Fitting a nanobody to a dehydratase surface

How can a binder cover greasy side chains without stranding the charged ones beside them? That is the problem posed by this site on 4a-hydroxytetrahydrobiopterin dehydratase from Chromatiaceae, where helix and strand bring leucines and aromatic rings close to acidic and basic groups. Nothing here has been tested at the bench: every structure and every effect on binding is a computed prediction.

The target sequence is: MERKLVFADYELLREFLQRAGDLSEETGIYPNLSFGRTYVNLTLFADEQSGELTAESERFALRIDNLVEPPEEPMP

The starting nanobody is: QVKLQESGGGLVQPGESLTLSCAVSVRHFWLWGLGWYRQAPGKQREMVASILPSGDTNYLDSVKGRFTVSRDNTKNTVKLQMNSLKPEDTAIYYCNARDLLYLGGPDYWGQGTQVTVSS

Predicted complex (target, then binder):
């Protein structure tokens, strides 16, 4: 699963990445990360055994979405 | 404060293997660019291998296929597996870390670990 995030400026992007880092350290989930001055690309990999994201990874993705945007309907 | 501690150096025969390890004491290690550099007597320090948060790696041409860099984000470590060692690989090997969030920020370096391949 991939998340592409866009930020108004680098300071907002940096703050997001620091908070995402705190979340990774809390959860033990470390996405692959590519970023520039206004974008971030996070990649989460499915569990090899089930072929699906774990519940922890799905919760991680939801918490990531909450870090960057105002509240909106949860993704299914 | 940022601390880098290398281990795993030593004296080996040509064709043997060594694994270097570096413990990197930083917050949000996951966001850091990591690498291994080496410096032989009378030569300039050169990049040997690097690994980015994306998982992308880069290698000095003379070590491709023999050396492998890896990182463990849960243990805050970066490793260099060195196979098929040659006398020309003899050098002090340095761990390097850079916080990629801060453009123009400093590199951080370990103390170095000696690798000697007898001739």
């Amino acid at each position: 699963m991939e998340r592409k995030l866009v930020f108004a400026d680098y300071e907002l992007l940096r703050e997001f990445l620091q908070r995402a880092g705190d979340l990774s350290e809390e959860t033990g989930i470390y996405p692959n990360l590519s970023f520039g001055r206004t974008y971030v690309n996070l990649t989460l990999f499915a569990d090899e055994q089930s072929g699906e994201l774990t519940a922890e990874s799905e919760r991680f993705a939801l918490r990531i979405d909450n870090l960057v945007e105002p509240p909106e309907e949860p993704m299914p | 404060q940022v601390k880098l501690q290398e281990s795993g150096g030593g004296l080996v025969q040509p064709g043997e293997s060594l694994t270097l390890s570096c413990a990197v004491s930083v917050r949000h290690f996951w966001l850091w660019g990591l690498g291994w550099y080496r410096q032989a007597p009378g030569k300039q320090r050169e990049m040997v291998a690097s690994i980015l948060p994306s998982g992308d790696t880069n290698y000095l041409d003379s070590v491709k296929g023999r050396f492998t860099v890896s990182r463990d984000n849960t243990k805050n470590t970066v490793k260099l597996q060195m196979n098929s060692l040659k006398p020309e690989d003899t050098a002090i090997y340095y761990c390097n870390a850079r916080d990629l969030l801060y453009l123009g920020g400093p590199d951080y370096w370990g103390q170095g670990t000696q690798v000697t391949v007898s001739s």

Numbering is sequential along each chain, with no antibody scheme. Edited residues always belong to the binder, and the residues they touch to the target. Each variant is built on the running best and compared with it.

Leu31 in CDR1 rests against the target's Leu17 and Leu33. What does Leu31→Asp do? It is predicted to be severely damaging. No reliable bound arrangement emerges, probably because a carboxylate gives up water and gets nothing back from two leucines.

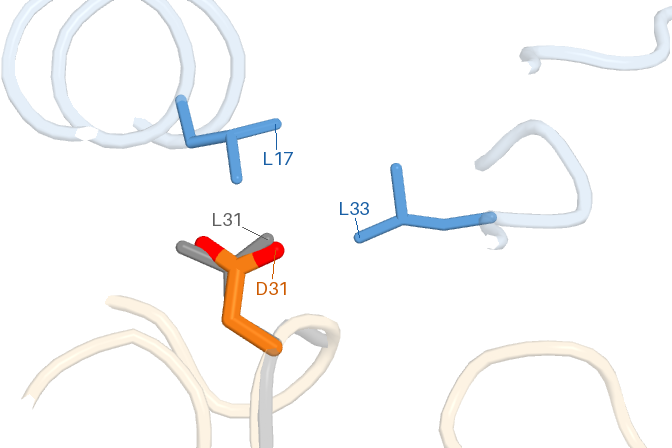
Leu31→Asp, overlaid on the earlier pose near Leu17 and Leu33, with the old side chain gray, the new one orange and target residues blue. In every panel, a dashed line is a polar contact in that particular model; only those that persist from model to model count as bonds in the text.

Gly55 in CDR2 makes no lasting contact. How does Gly55→Gln fare? The modelled interaction gets stronger, and this becomes the running best. Glutamine lies against Asn32, so the gain may come from extra contact with that polar strand residue.

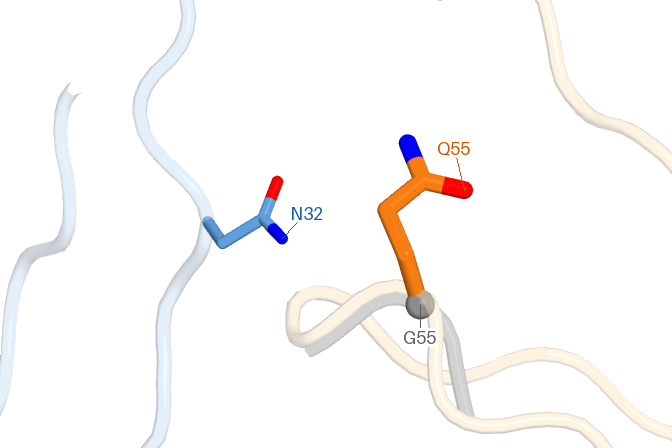
Gly55→Gln beside the target's Asn32.

His28 in CDR1 touches Gln18 and Gly21 and hydrogen-bonds to Asp22 and, through its backbone, Glu25; Gly104 in CDR3 has no steady partner. What follows from His28→Lys/Gly104→Asp? Predicted affinity rises sharply, and both edits are kept. Lys28 forms a salt bridge with Asp22, hydrogen-bonds to Gln18 and retains the link to Glu25, while the binder's Trp30 gains contact with Ser24. Asp104 finds no partner. A positive charge on this acidic helix is the likeliest explanation, though the edits are not separated.

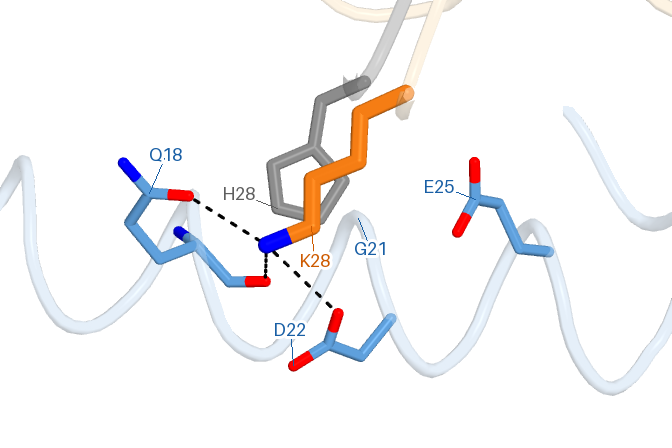
His28→Lys with the target's Gln18, Gly21, Asp22 and Glu25.

Trp30 in CDR1 sits among the target's Ala20, Gly21, Ser24, Tyr30, Pro31, Leu33 and Leu42, and hydrogen-bonds to the Pro31 backbone. What about Trp30→Gln? It is expected to hurt. Glutamine keeps that bond and adds one to Ser24, but loses Ala20, Gly21 and Leu42. Polar bonding apparently cannot repay the loss of a broad ring in a largely nonpolar pocket.

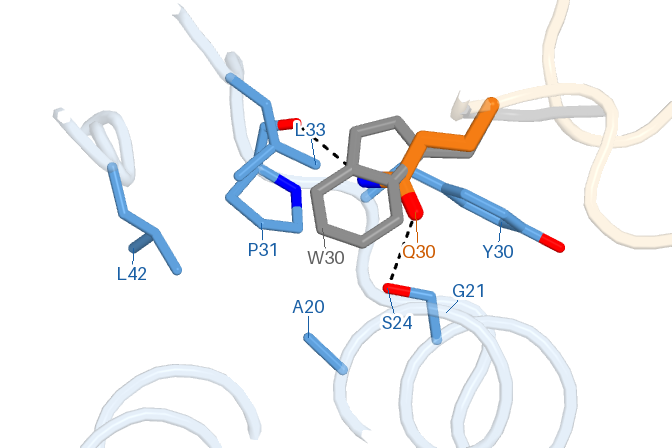
Trp30→Gln among target residues including Ser24, Tyr30, Pro31, Leu33 and Leu42.

In CDR3, Leu101 lies against Arg14, Leu17, Gln18 and Phe35, its backbone bonded to Tyr10, while Leu103 grazes Tyr10 and Arg37. How does the site take Leu101→Phe/Leu103→Phe? The modelled interaction gets much weaker, with no dependable placement. The rings may be too bulky, especially at the closely surrounded position 101, but either could be responsible.

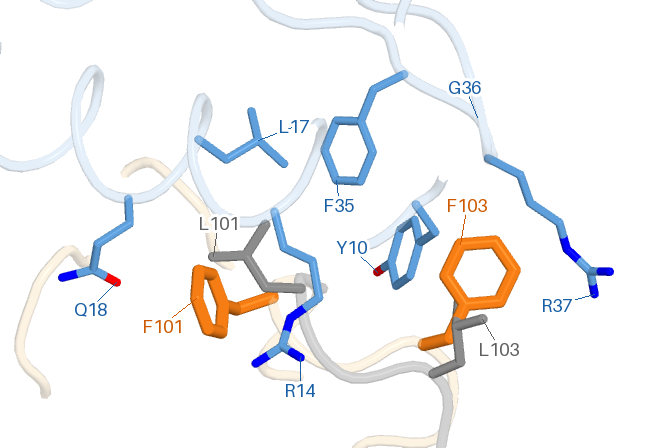
Leu101→Phe/Leu103→Phe near the target's Tyr10, Arg14, Leu17, Phe35 and Arg37.

Arg27 in CDR1 forms salt bridges with Asp22 and Glu25. What happens with Arg27→His? It is predicted to be tolerated, and the running best stands. Histidine makes no steady contact, which suggests those bridges add little, as is common for ion pairs exposed to water.

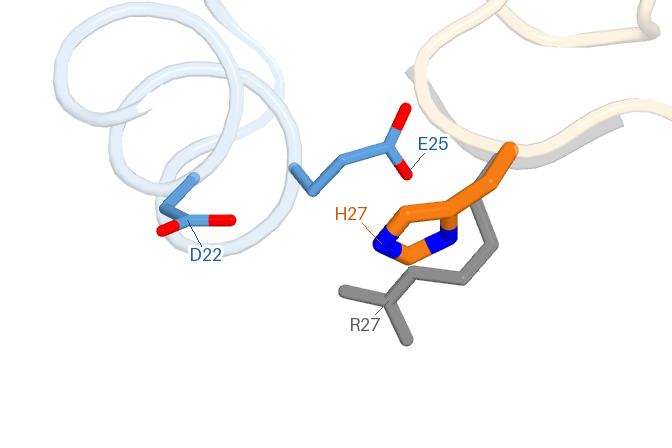
Arg27→His beside the target's Asp22 and Glu25.

Lys28 pairs with Asp22 and bonds to Gln18, and Leu100 in CDR3 leans on Phe35. Where does Lys28→Leu/Leu100→Pro lead? Predicted affinity falls steeply. The binder has no trustworthy pose; leucine cannot supply lysine's polar bonds and proline may distort CDR3, so the blame cannot be assigned.

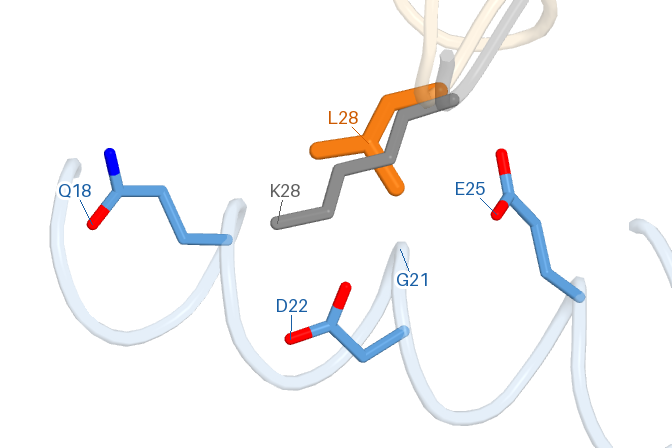
Lys28→Leu with the target's Gln18, Gly21, Asp22 and Glu25.

Ser54 in CDR2 uses its backbone to hydrogen-bond with Asn32 and Leu33, and Leu101 sits between the helix and Phe35. What comes of Ser54→His/Leu101→Tyr? The pair is predicted to weaken binding greatly. No convincing complex forms, perhaps because one or both rings crowd places where the backbone must approach closely.

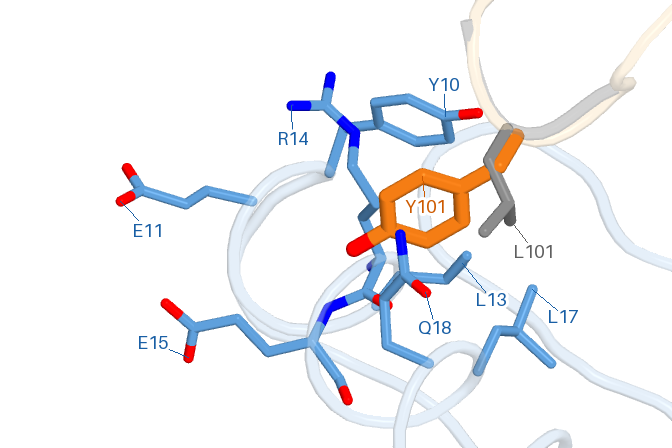
Leu101→Tyr, overlaid on the earlier pose near Tyr10, Arg14, Leu17 and Gln18.

With Trp30 in its pocket and Ser54 against the strand, what would Trp30→Phe/Ser54→Arg do? It is expected to hurt badly, and the pose becomes uncertain. Phenylalanine is smaller and lacks the ring NH that can bond to Pro31, while arginine is far longer than serine. Either change might suffice.

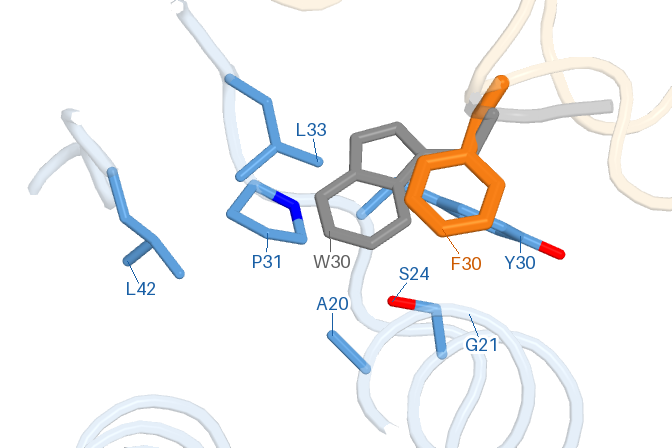
Trp30→Phe among target residues including Tyr30, Pro31, Leu33 and Leu42.

Asp104 has no steady partner on the target. Does Asp104→Asn make a difference? Predicted affinity holds about level, and aspartate stays. Asparagine also finds no partner, and the bridge from the binder's Arg27 to Glu25 lapses. The charge at 104 seems dispensable, which points toward Lys28 as the source of the earlier gain.

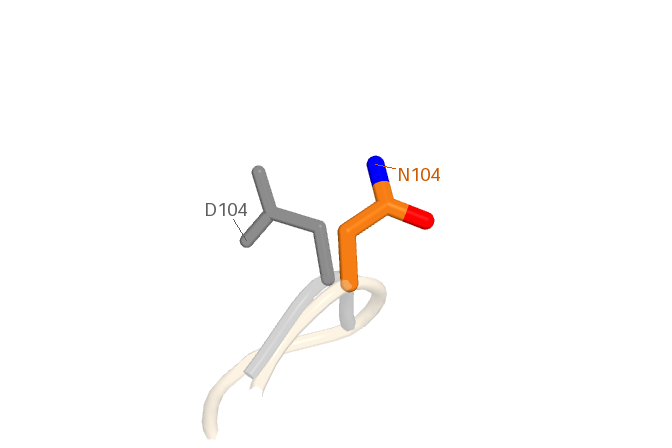
Asp104→Asn, with no target residue near enough to draw.

Trp32 in CDR1 makes no stable contact, while Tyr102 in CDR3 rests on Arg14 and hydrogen-bonds to Gln18. What is the effect of Trp32→Tyr/Tyr102→Asp? The pair is predicted to be advantageous and joins the running best. Tyr32 has no steady partner either, and Asp102 only brushes Tyr10. The binder's Leu103 settles against Arg37, and its Gln55 loosens from Asn32. These contacts do not clearly explain the gain, and neither edit can claim it alone.

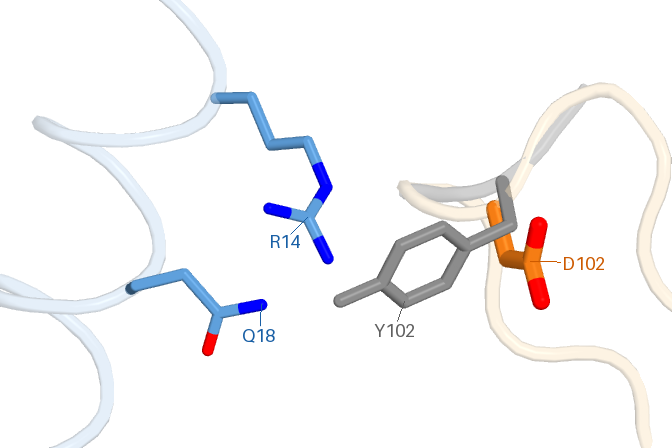
Tyr102→Asp near the target's Arg14 and Gln18.

Pro53 in CDR2 presses on Leu33 and shares a backbone hydrogen bond with it, and Trp30 touches the same leucine. How does Trp30→Leu/Pro53→Val turn out? A large fall in affinity is predicted, with no credible docking. Both replacements are nonpolar, so greasiness alone seems insufficient; pocket filling, loop shape or both may suffer.

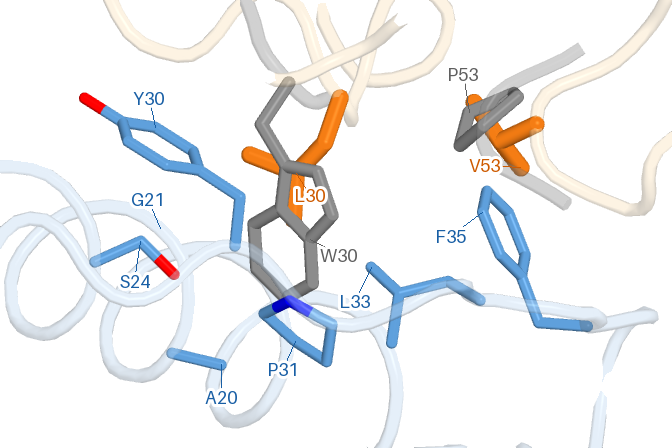
Trp30→Leu/Pro53→Val near the target's Tyr30, Pro31, Leu33 and Phe35.

Leu103 now lies against Tyr10 and Arg37. What does Leu103→Ile change? The modelled interaction is about as strong as before, and leucine is retained. Isoleucine keeps Tyr10 but lets go of Arg37, suggesting that the latter contact matters little.

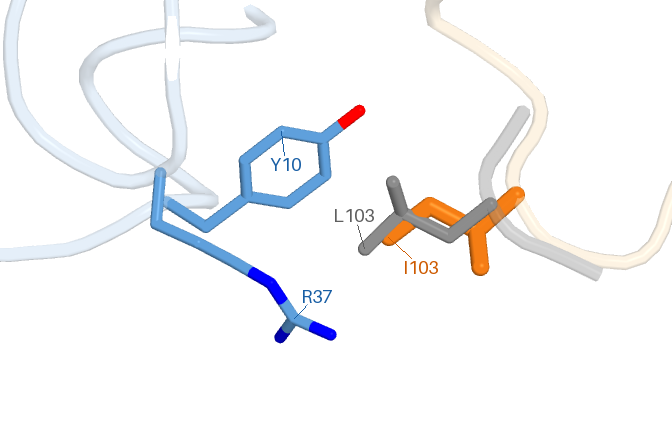
Leu103→Ile with the target's Tyr10 and Arg37.

At this stage Leu31 lightly touches Leu17, Gly21 and Leu33, and Gln55 just reaches Asn32. What of Leu31→Gln/Gln55→Leu? It is predicted to be highly damaging, and the binder finds no settled position. A polar group beside the target's leucines would echo the aspartate result, although the edit at 55 may contribute.

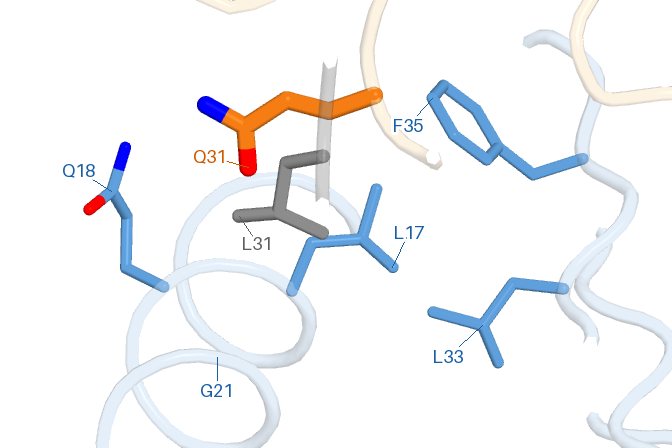
Leu31→Gln near the target's Leu17, Gly21 and Leu33.

Phe29 in CDR1 skims Glu25, and Ser54 keeps its backbone bonds to Asn32 and Leu33. Does Phe29→Arg/Ser54→Gln help or hurt? It is expected to hurt a great deal, leaving no reliable pose. Every larger residue tried at 54 has accompanied such a loss, hinting at limited room, but always alongside another edit.

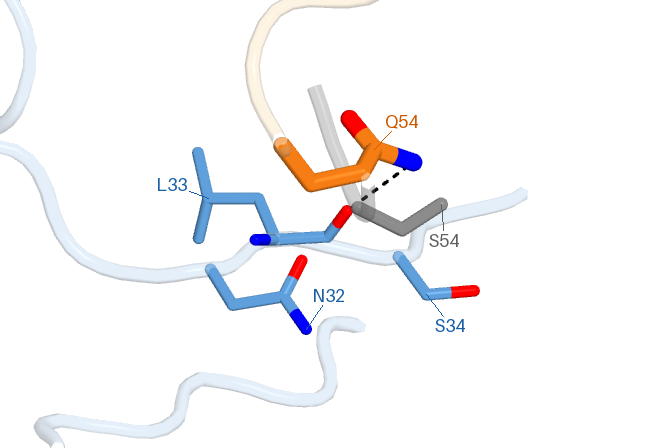
Ser54→Gln beside the target's Asn32, Leu33 and Ser34.

Asp107 in CDR3 has no lasting contact with the target. How is Asp107→Gln received? It is predicted to be tolerated, without displacing the running best. The binder's framework residue Thr74 picks up contact with Tyr30, but glutamine itself has no partner, which probably explains the indifference.

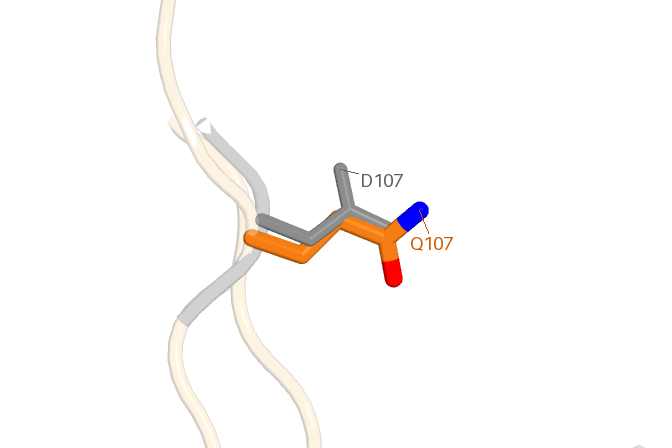
Asp107→Gln, with no target residue within drawing range.

Pro53 both touches Leu33 and bonds to its backbone. What does Pro53→Asp bring? The modelled interaction gets far weaker, and no well-defined complex remains. Aspartate could in principle keep the backbone bond, so the likely costs are a charge against leucine and the loss of proline's loop-shaping ring.

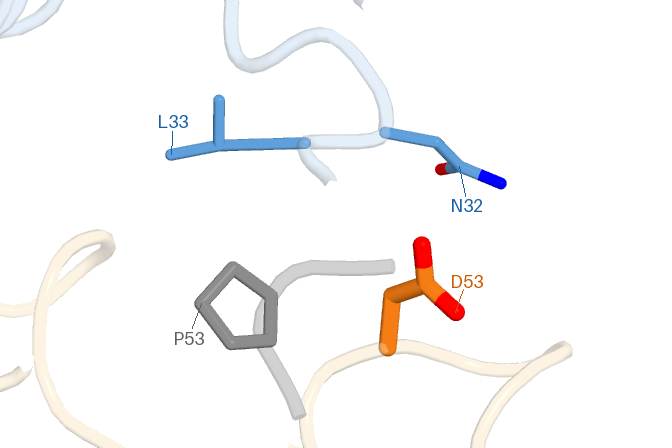
Pro53→Asp, overlaid on the earlier pose beside Asn32 and Leu33.

Arg27 now only grazes Asp22 and Glu25, while Leu101 still contacts Tyr10, Arg14, Leu17, Gln18 and Phe35. What results from Arg27→Lys/Leu101→Met? Predicted affinity drops a long way. Lys27 brushes Glu25; Met101 loses Gln18, and its backbone bond moves from Tyr10 to Arg14. The binder's Leu103 also leaves Tyr10 and Arg37, and its Trp30 leaves Ser24. Since position 27 accepted histidine earlier, methionine reseating CDR3 is the more plausible cause.

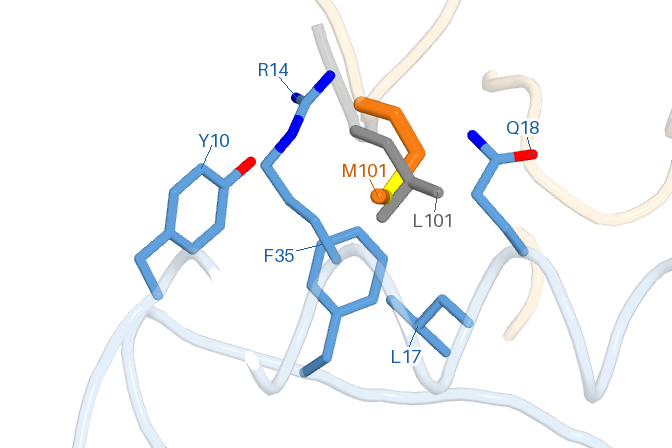
Leu101→Met with the target's Tyr10, Arg14, Leu17, Gln18 and Phe35.

Phe29 makes glancing contact with Glu25, as Leu31 does with Leu17, Gly21 and Leu33. What is the verdict on Phe29→Tyr/Leu31→Arg? It is predicted to weaken binding drastically, with no dependable pose. Arginine on a nonpolar patch fits the other losses at 31, though the added hydroxyl at 29 cannot be cleared.

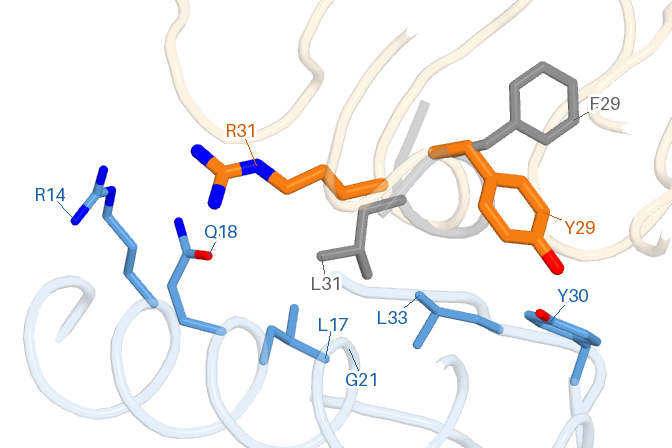
Phe29→Tyr/Leu31→Arg, overlaid on the earlier pose near the target's Leu17, Gly21, Tyr30 and Leu33.

The best design overall carries His28→Lys/Trp32→Tyr/Gly55→Gln/Tyr102→Asp/Gly104→Asp. It has a confidently modelled interface and is predicted to bind much more strongly than the start.

Its sequence is: QVKLQESGGGLVQPGESLTLSCAVSVRKFWLYGLGWYRQAPGKQREMVASILPSQDTNYLDSVKGRFTVSRDNTKNTVKLQMNSLKPEDTAIYYCNARDLLDLDGPDYWGQGTQVTVSS

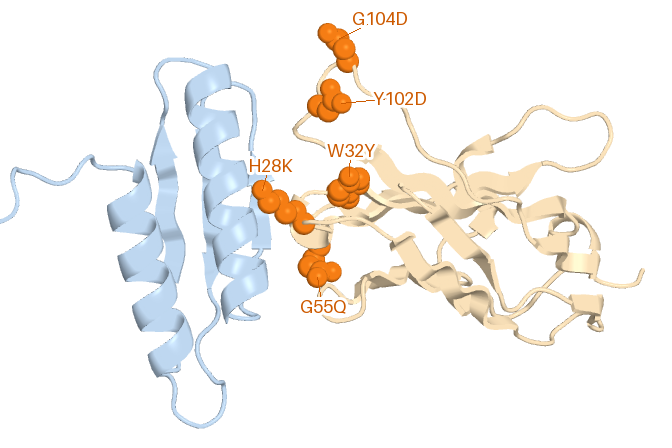
The final complex, with the target pale blue, the binder pale orange and side chains that differ from the start as orange spheres.

So what does this target want? The predictions favor a large aromatic at binder position 30, with tryptophan reaching the target's Leu42 and bonding to its Pro31. They favor lysine at 28, facing Asp22 and Gln18, and leucine at 31 beside Leu17 and Leu33. The binder's Pro53 and a small Ser54 hold backbone bonds to the target's strand, while its Leu100 and Leu101 cover Phe35 and the neighboring helix. The evidence for 28, 54, 100 and 101 comes from paired edits and is less certain.

Glutamine is favored over glycine at 55, and Tyr32 with Asp102 is favored as a pair. Binder positions 27, 103, 104 and 107 each accept the single substitution tried there. The predictions argue against charge at 31 or 53 and a smaller polar residue at 30, and more tentatively against extra bulk at 54 or any departure from leucine at 101.